# Tuning a minibinder against Cmr5, substitution by substitution

The starting design is a 73-residue helical minibinder that lays its second and third helices against Cmr5, a type III-B CRISPR-associated protein from Gammaproteobacteria. All structures and changes in binding described here are computed, and none has been checked experimentally.

Target: MAKKHKPAGPPKYRKDAPATQPPAAVSVSRDLPPSPSAREEPRDRGTPEQQRARFALDRIKALAEEWRNDLKTQKEFNSHASAMPFMIRANGLGQTAAFYRRKGTDHVYYRLYALLGDWLAQAERPFDGKPDLLAAITQSEQDAYLAAQIESLLFLDWVKKLASAFLAREDEADEGGVAS

Starting binder: QISLEDLIDQLVAIINRFEDNEGDSEAEEILDFARILLIRARRALRSDDDDDDDDEDDLIFFARIFINYARNQ

Folding the sequences together gives this model.
Amino acid sequence: MAKKHKPAGPPKYRKDAPATQPPAAVSVSRDLPPSPSAREEPRDRGTPEQQRARFALDRIKALAEEWRNDLKTQKEFNSHASAMPFMIRANGLGQTAAFYRRKGTDHVYYRLYALLGDWLAQAERPFDGKPDLLAAITQSEQDAYLAAQIESLLFLDWVKKLASAFLAREDEADEGGVAS
Amino acid sequence: QISLEDLIDQLVAIINRFEDNEGDSEAEEILDFARILLIRARRALRSDDDDDDDDEDDLIFFARIFINYARNQ
């Protein structure tokens, strides 16, 4: 497959008539504080991608130190950092979060669950202030949930790449999958 | 349910389908994960009960989701 076009497969909606609703008839703004539309993030925090990368890098390096003598857990985390994006795309964020939560807080699954929950709970992220992923999901409205699902995929791309760089990987795949 | 041998066959088929896609980032992700799953499946098949059945059940669950996703790419 030479190249990925279009992000994601074709949208599941079809473009019906463009007349969705009267758009500009609502003039409400003055009762609310001004939207911070011109507020820029501090430049020392970087772009959204740099923020994702920095957050993921800090956490992955901490895991590498914590598991410096536990290559099995490193490999398992690495494999699941690769698996989680596919599960989100196939089953959605909610079922994926439930899966990674089900073995309790002492399992490597929880480390991914908590990492994603912590990121989505950062300021300006879809679950701002709500670090428990399932609690945030079950309390969210549809627009926050959909934003969180998209943000998860963007963030987990960094987690996957950094886990591959800093944590042990399955070594039998590198040698052609010798059955052992 | 699906056997580990069937799973391995399907993972090999996915690898064969995507292996010529140098430079395609999605195909590379699919290949990388398929190879990881293949290693784990072959290890599980040889070991039979290395950990407990829960780990094998999880592997089958993930692999079925992934295979379905990859087939639709």

In the middle of the interface, binder I30, F33, F62, I65, F66 and Y69 cover a largely nonpolar patch around target A83, F86 and M87. Salt bridges surround it: binder E29 pairs with target K160, binder R40 and R43 with target E170, and binder D58 with target R102 and K103. Each variant is built on and compared with the incumbent, the best design so far.

## 1. N21Q and E29D

This pair is predicted to be beneficial and becomes the incumbent. Binder position 21, in a loop, has no stable target contact with either side chain. On helix 2, D29 keeps the salt bridge to target K160 and remains near the like-charged D157. The pose shifts, and binder D54 now rests against target K103. The shorter acid may fit better, but neither substitution is isolated.

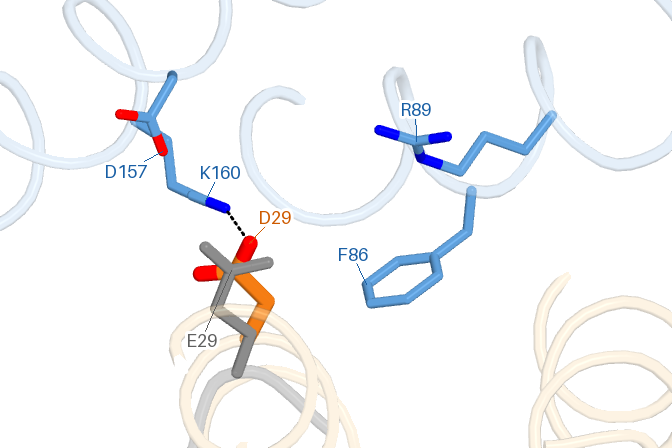
E29D near target F86, R89, D157 and K160, with the old side chain gray, the new one orange and target residues blue. Dashes in these pictures mark polar contacts in a single prediction; the description keeps to bonds found in a majority of the models.

## 2. D58A

D58A is predicted to be strongly deleterious. On binder helix 3, the aspartate pairs with target R102 and K103, hydrogen-bonds to Y109 and lies against F99 and Y109. Alanine only grazes the two rings, so losing the polar network probably explains the cost.

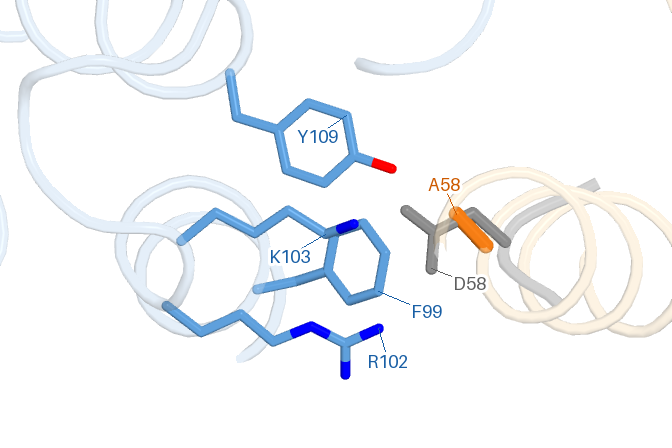
D58A beside target F99, R102, K103 and Y109.

## 3. I36L and F66W

Together these are predicted to be highly deleterious. In the incumbent, binder I36 just brushes target S79, S82 and E170, while binder F66 sits against target F86. The variant has no reliable pose. Tryptophan may be too bulky there, though the leucine could also contribute.

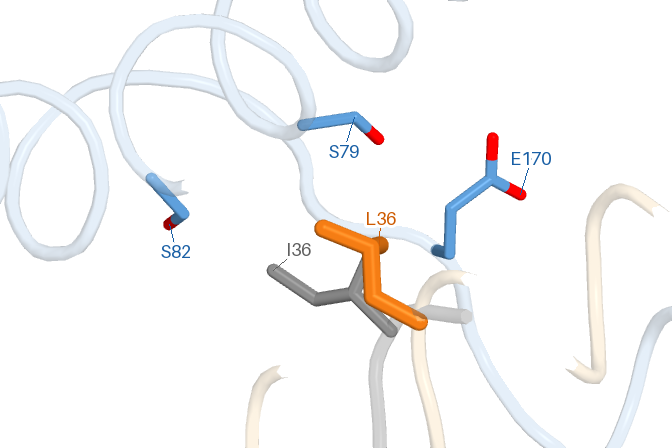
I36L with target S79, S82 and E170.

## 4. R46N and F66Y

The prediction for this pair is strongly deleterious, with no dependable binding mode. Binder R46 has no persistent target contact in the incumbent, which puts more suspicion on F66Y. Its added hydroxyl may be hard to accommodate in the nonpolar packing around target F86.

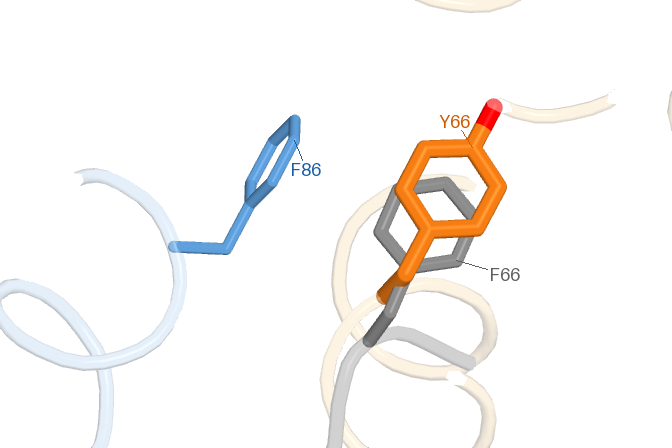
F66Y next to target F86.

## 5. R42T

R42T is predicted to be deleterious. The arginine on binder helix 2 forms a salt bridge with E172 in an acidic target loop, whereas the short, uncharged threonine finds no lasting partner. Binder R40 gains a bridge to target E76, apparently without making up the loss.

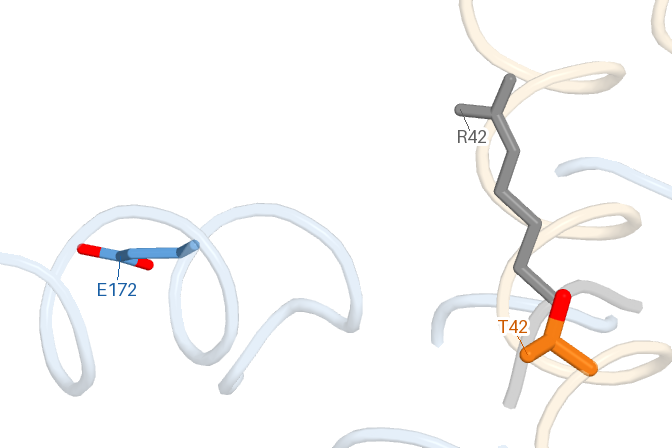
R42T and target E172.

## 6. D29I

A large deleterious effect is predicted for D29I. Isoleucine cannot keep the salt bridge to target K160, and the binder no longer settles into a trustworthy pose. Removing the charge near target D157 might have looked attractive, but this polar spot seems a poor home for a branched hydrocarbon.

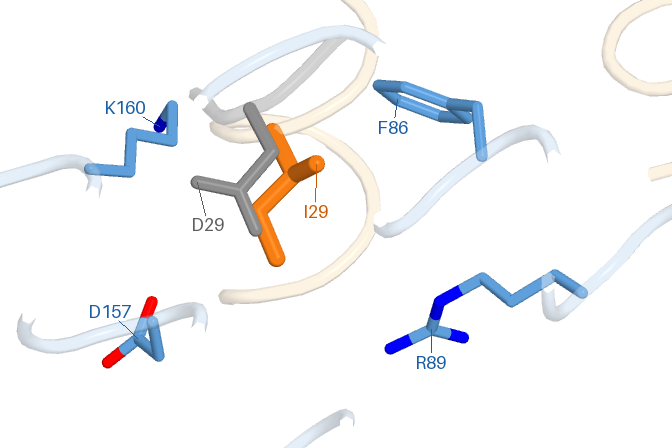
D29I among target F86, R89, D157 and K160.

## 7. R42Y and F66Y

This combination is predicted to be severely deleterious, and its placement is uncertain. It removes the charge that pairs with target E172 and again adds a hydroxyl beside target F86. Every variant altering binder F66 has lost a reliable pose, although each also carries another substitution.

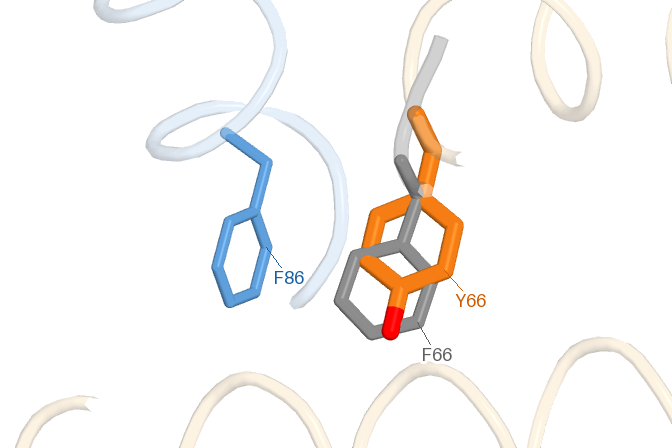
F66Y shown against target F86.

## 8. I36R and R46Y

These two are predicted to be deleterious. Binder R36 replaces a faint contact with hydrogen bonds to target S82 and to N78, including its backbone, but brings positive charge close to target R169. Position 46 stays unengaged. Repulsion may outweigh the new bonds, though an indirect effect of Y46 cannot be excluded.

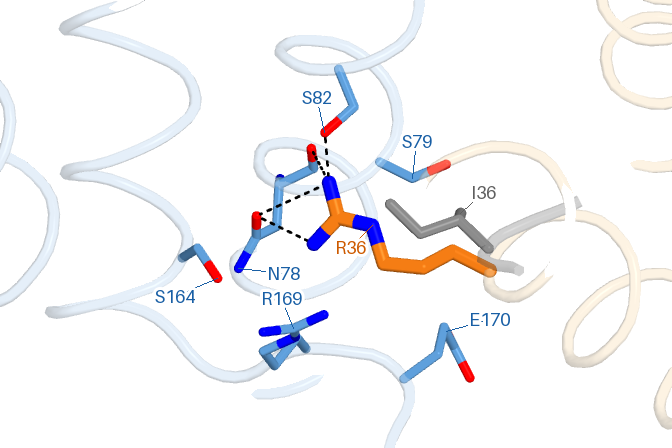
I36R amid target N78, S79, S82, S164, R169 and E170.

## 9. D29E and I39V

The predicted effect here is deleterious. Binder E29 reaches target R89 as well as K160 and is still near D157. On helix 2, I39 lies along target E170, D171 and E172, while valine touches only E172. Either substitution could be responsible, and the extra salt bridge does not yield a better design.

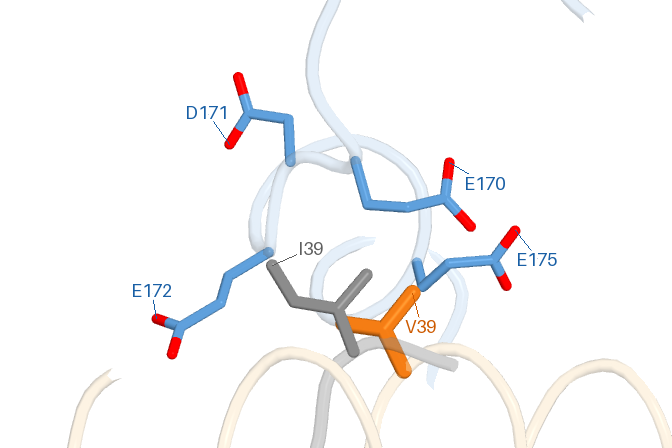
I39V beside target E170, D171, E172 and E175.

## 10. Y69F

Y69F is predicted to be neutral, so the incumbent stays. Both rings on binder helix 3 rest against target F86 and R89, suggesting that the hydroxyl adds little. Elsewhere, binder E26 gains a salt bridge to target R89, and binder I39 loses touch with target E172.

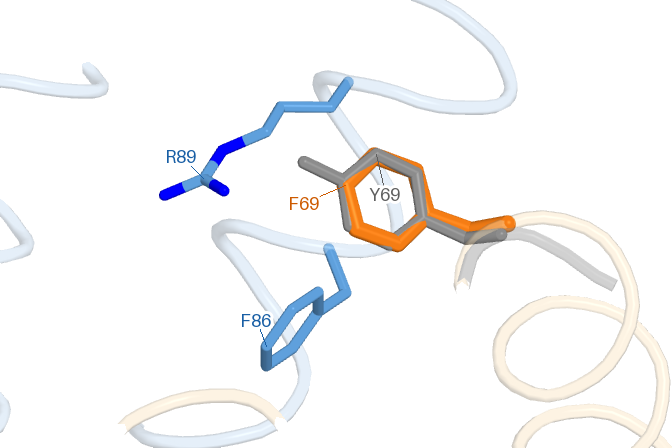
Y69F with target F86 and R89.

## 11. I30V and I36Y

This variant is predicted to be strongly deleterious. Shortening binder I30 leaves only a glancing contact with target F86. Binder Y36 presses against target S79 and E170, while binder R40 loses its hydrogen bond and salt bridge to those same residues. Weaker central packing and displacement of the arginine are both plausible causes.

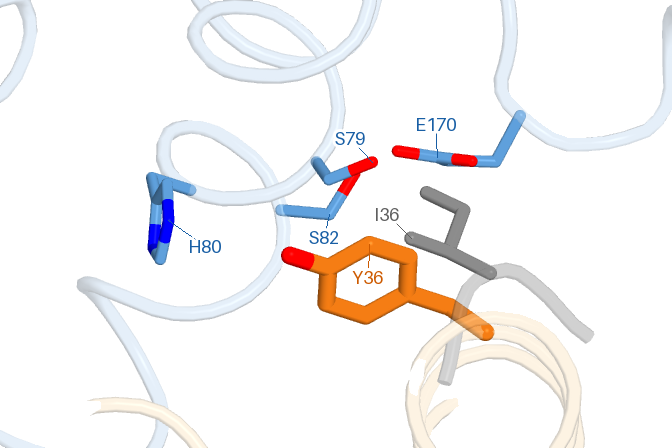
I36Y near target S79, H80, S82 and E170.

## 12. D58M

Methionine at binder position 58 is predicted to be highly deleterious. It keeps contact with target F99 but gives up the bonds to R102, K103 and Y109, and binder I30 comes away from target F86. Taken with D58A, this suggests that nonpolar packing cannot replace the carboxylate.

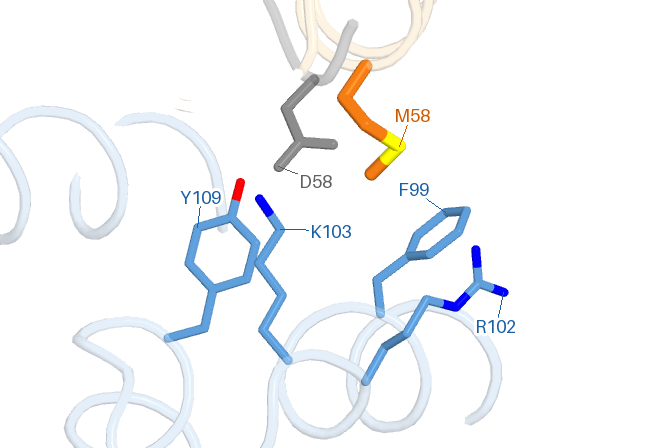
D58M with target F99, R102, K103 and Y109.

## 13. D29N and Y69F

The pair is predicted to be deleterious. Binder F69 retains the contacts with target F86 and R89, while N29 trades the salt bridge to target K160 for a hydrogen bond. Since Y69F alone is predicted to be neutral, D29N is the likelier cause. Attraction to K160 seems to matter more than repulsion from D157.

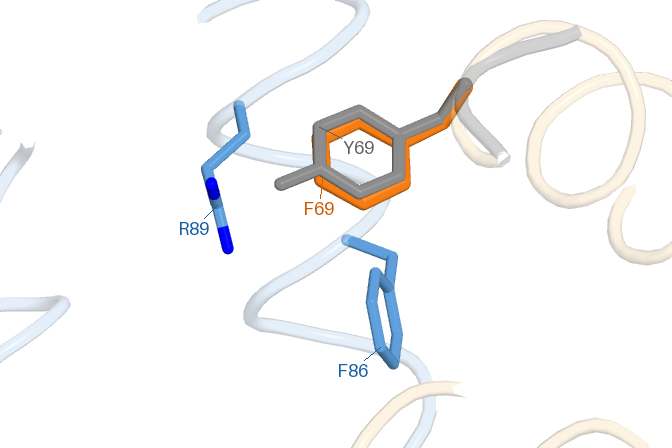
Y69F by target F86 and R89, with the old binder superimposed on the new pose.

## 14. F62E

F62E is predicted to be beneficial and gives a new incumbent. The phenylalanine on binder helix 3 contacts target H80, A83, M87, F99, Y100 and Y109. Glutamate keeps the packing with A83 and F99 and hydrogen-bonds to H80 and Y109. Satisfying those polar groups apparently outweighs both the reduced packing and the loss of the bridge between binder R40 and target E170.

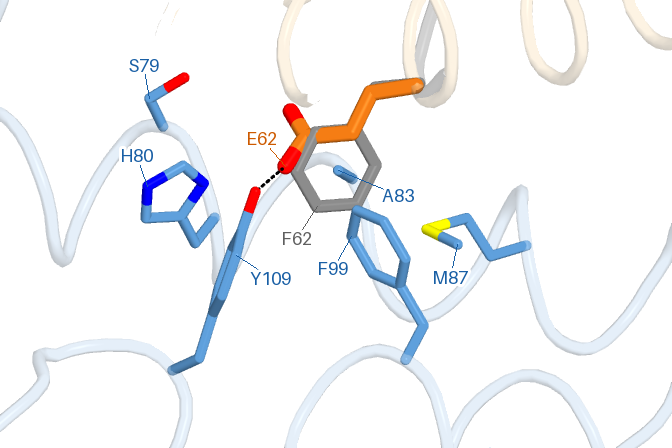
F62E among target S79, H80, A83, M87, F99 and Y109, with the old binder overlaid on the new pose.

## 15. F33H and I39A

This pair is predicted to be beneficial, and both substitutions carry forward. On binder helix 2, histidine preserves the ring's packing with target S82, A83 and F86 and adds a hydrogen bond to S82. Binder A39 still meets target E170 and D171, as the isoleucine does. The new bond is an appealing explanation, but the two effects cannot be separated.

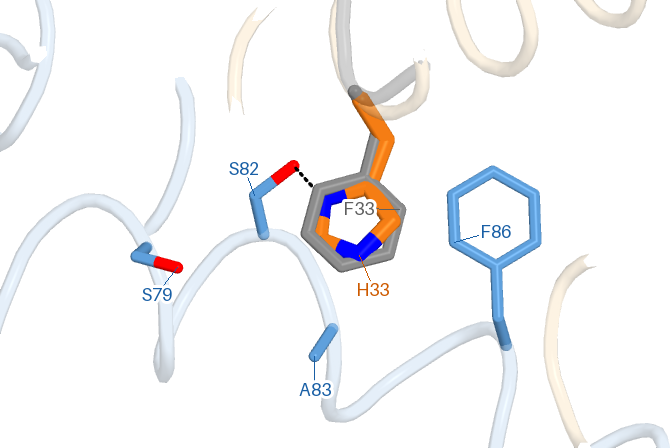
F33H beside target S79, S82, A83 and F86.

## 16. H33T and D54W

A deleterious effect is predicted for these two. Binder T33 hydrogen-bonds to the side chain and backbone of target S82 and still touches F86, but no longer covers A83. On helix 3, W54 gives up the salt bridge to target K103 without finding another steady contact. Either loss could account for the result.

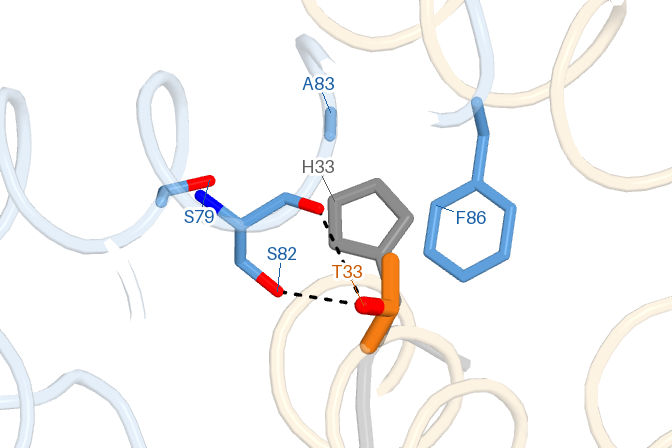
H33T with target S79, S82, A83 and F86.

## 17. D51E and D55E

Lengthening these two acids is predicted to be neutral, and neither substitution is kept. Binder position 51, in a loop, stays unengaged. On helix 3, D55 has no stable partner in the incumbent, while E55 reaches target K72 but also approaches E76. The attraction and repulsion may cancel.

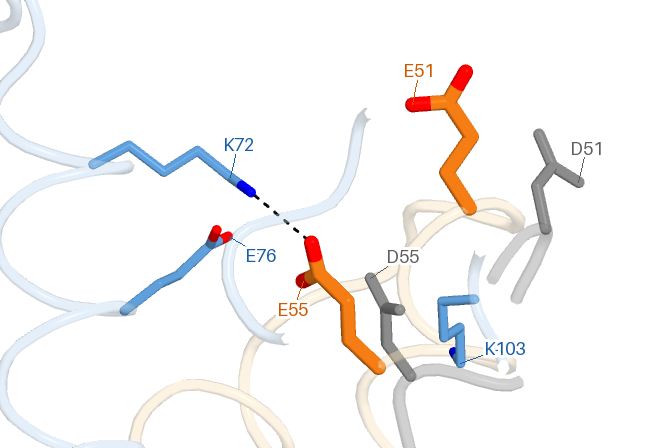
D55E and D51E, with target K72, E76 and K103.

## The resulting design

The best design is variant 15, carrying N21Q, E29D, F33H, I39A and F62E. It is predicted to bind far better than the starting design, and its interface is modelled with confidence.

Final binder: QISLEDLIDQLVAIINRFEDQEGDSEAEDILDHARILLARARRALRSDDDDDDDDEDDLIFEARIFINYARNQ

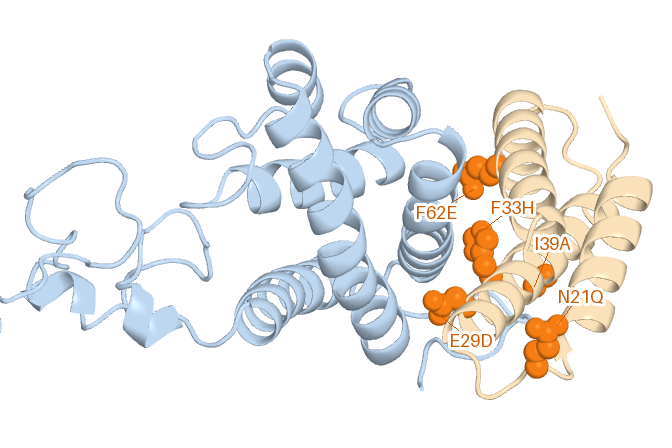
The final complex, with the target pale blue, the binder pale orange and side chains that differ from the start as orange spheres.

## What Cmr5 wants from a binder

The predictions favor a nonpolar center, with binder I30, F66 and Y69 on target F86, binder I65 on M87 and binder F61 on F99. Phenylalanine serves about equally well at 69. Shrinking I30 or enlarging F66 looks risky, though neither is tested alone.

Beside that center, the models favor side chains that both pack and hydrogen-bond. The clearest case is binder E62, engaging target H80 and Y109. Binder H33 on target S82 fits the same pattern, with its benefit predicted only alongside A39.

Around the edge, the predictions favor complementary charge: binder D58 for target R102 and K103, binder D29 for K160 and, less certainly, binder D54 for K103. Arginines suit the target's acidic loop. In the final model, binder R43 pairs with E170 and R46 with D174; R42 has an earlier bridge to E172, and replacing it is predicted to be costly.

The main things to avoid are nonpolar replacements at binder 29 or 58 and, more tentatively, large side chains at 36. A new hydrogen bond or salt bridge is no guarantee of a predicted gain, especially when it brings like charges together.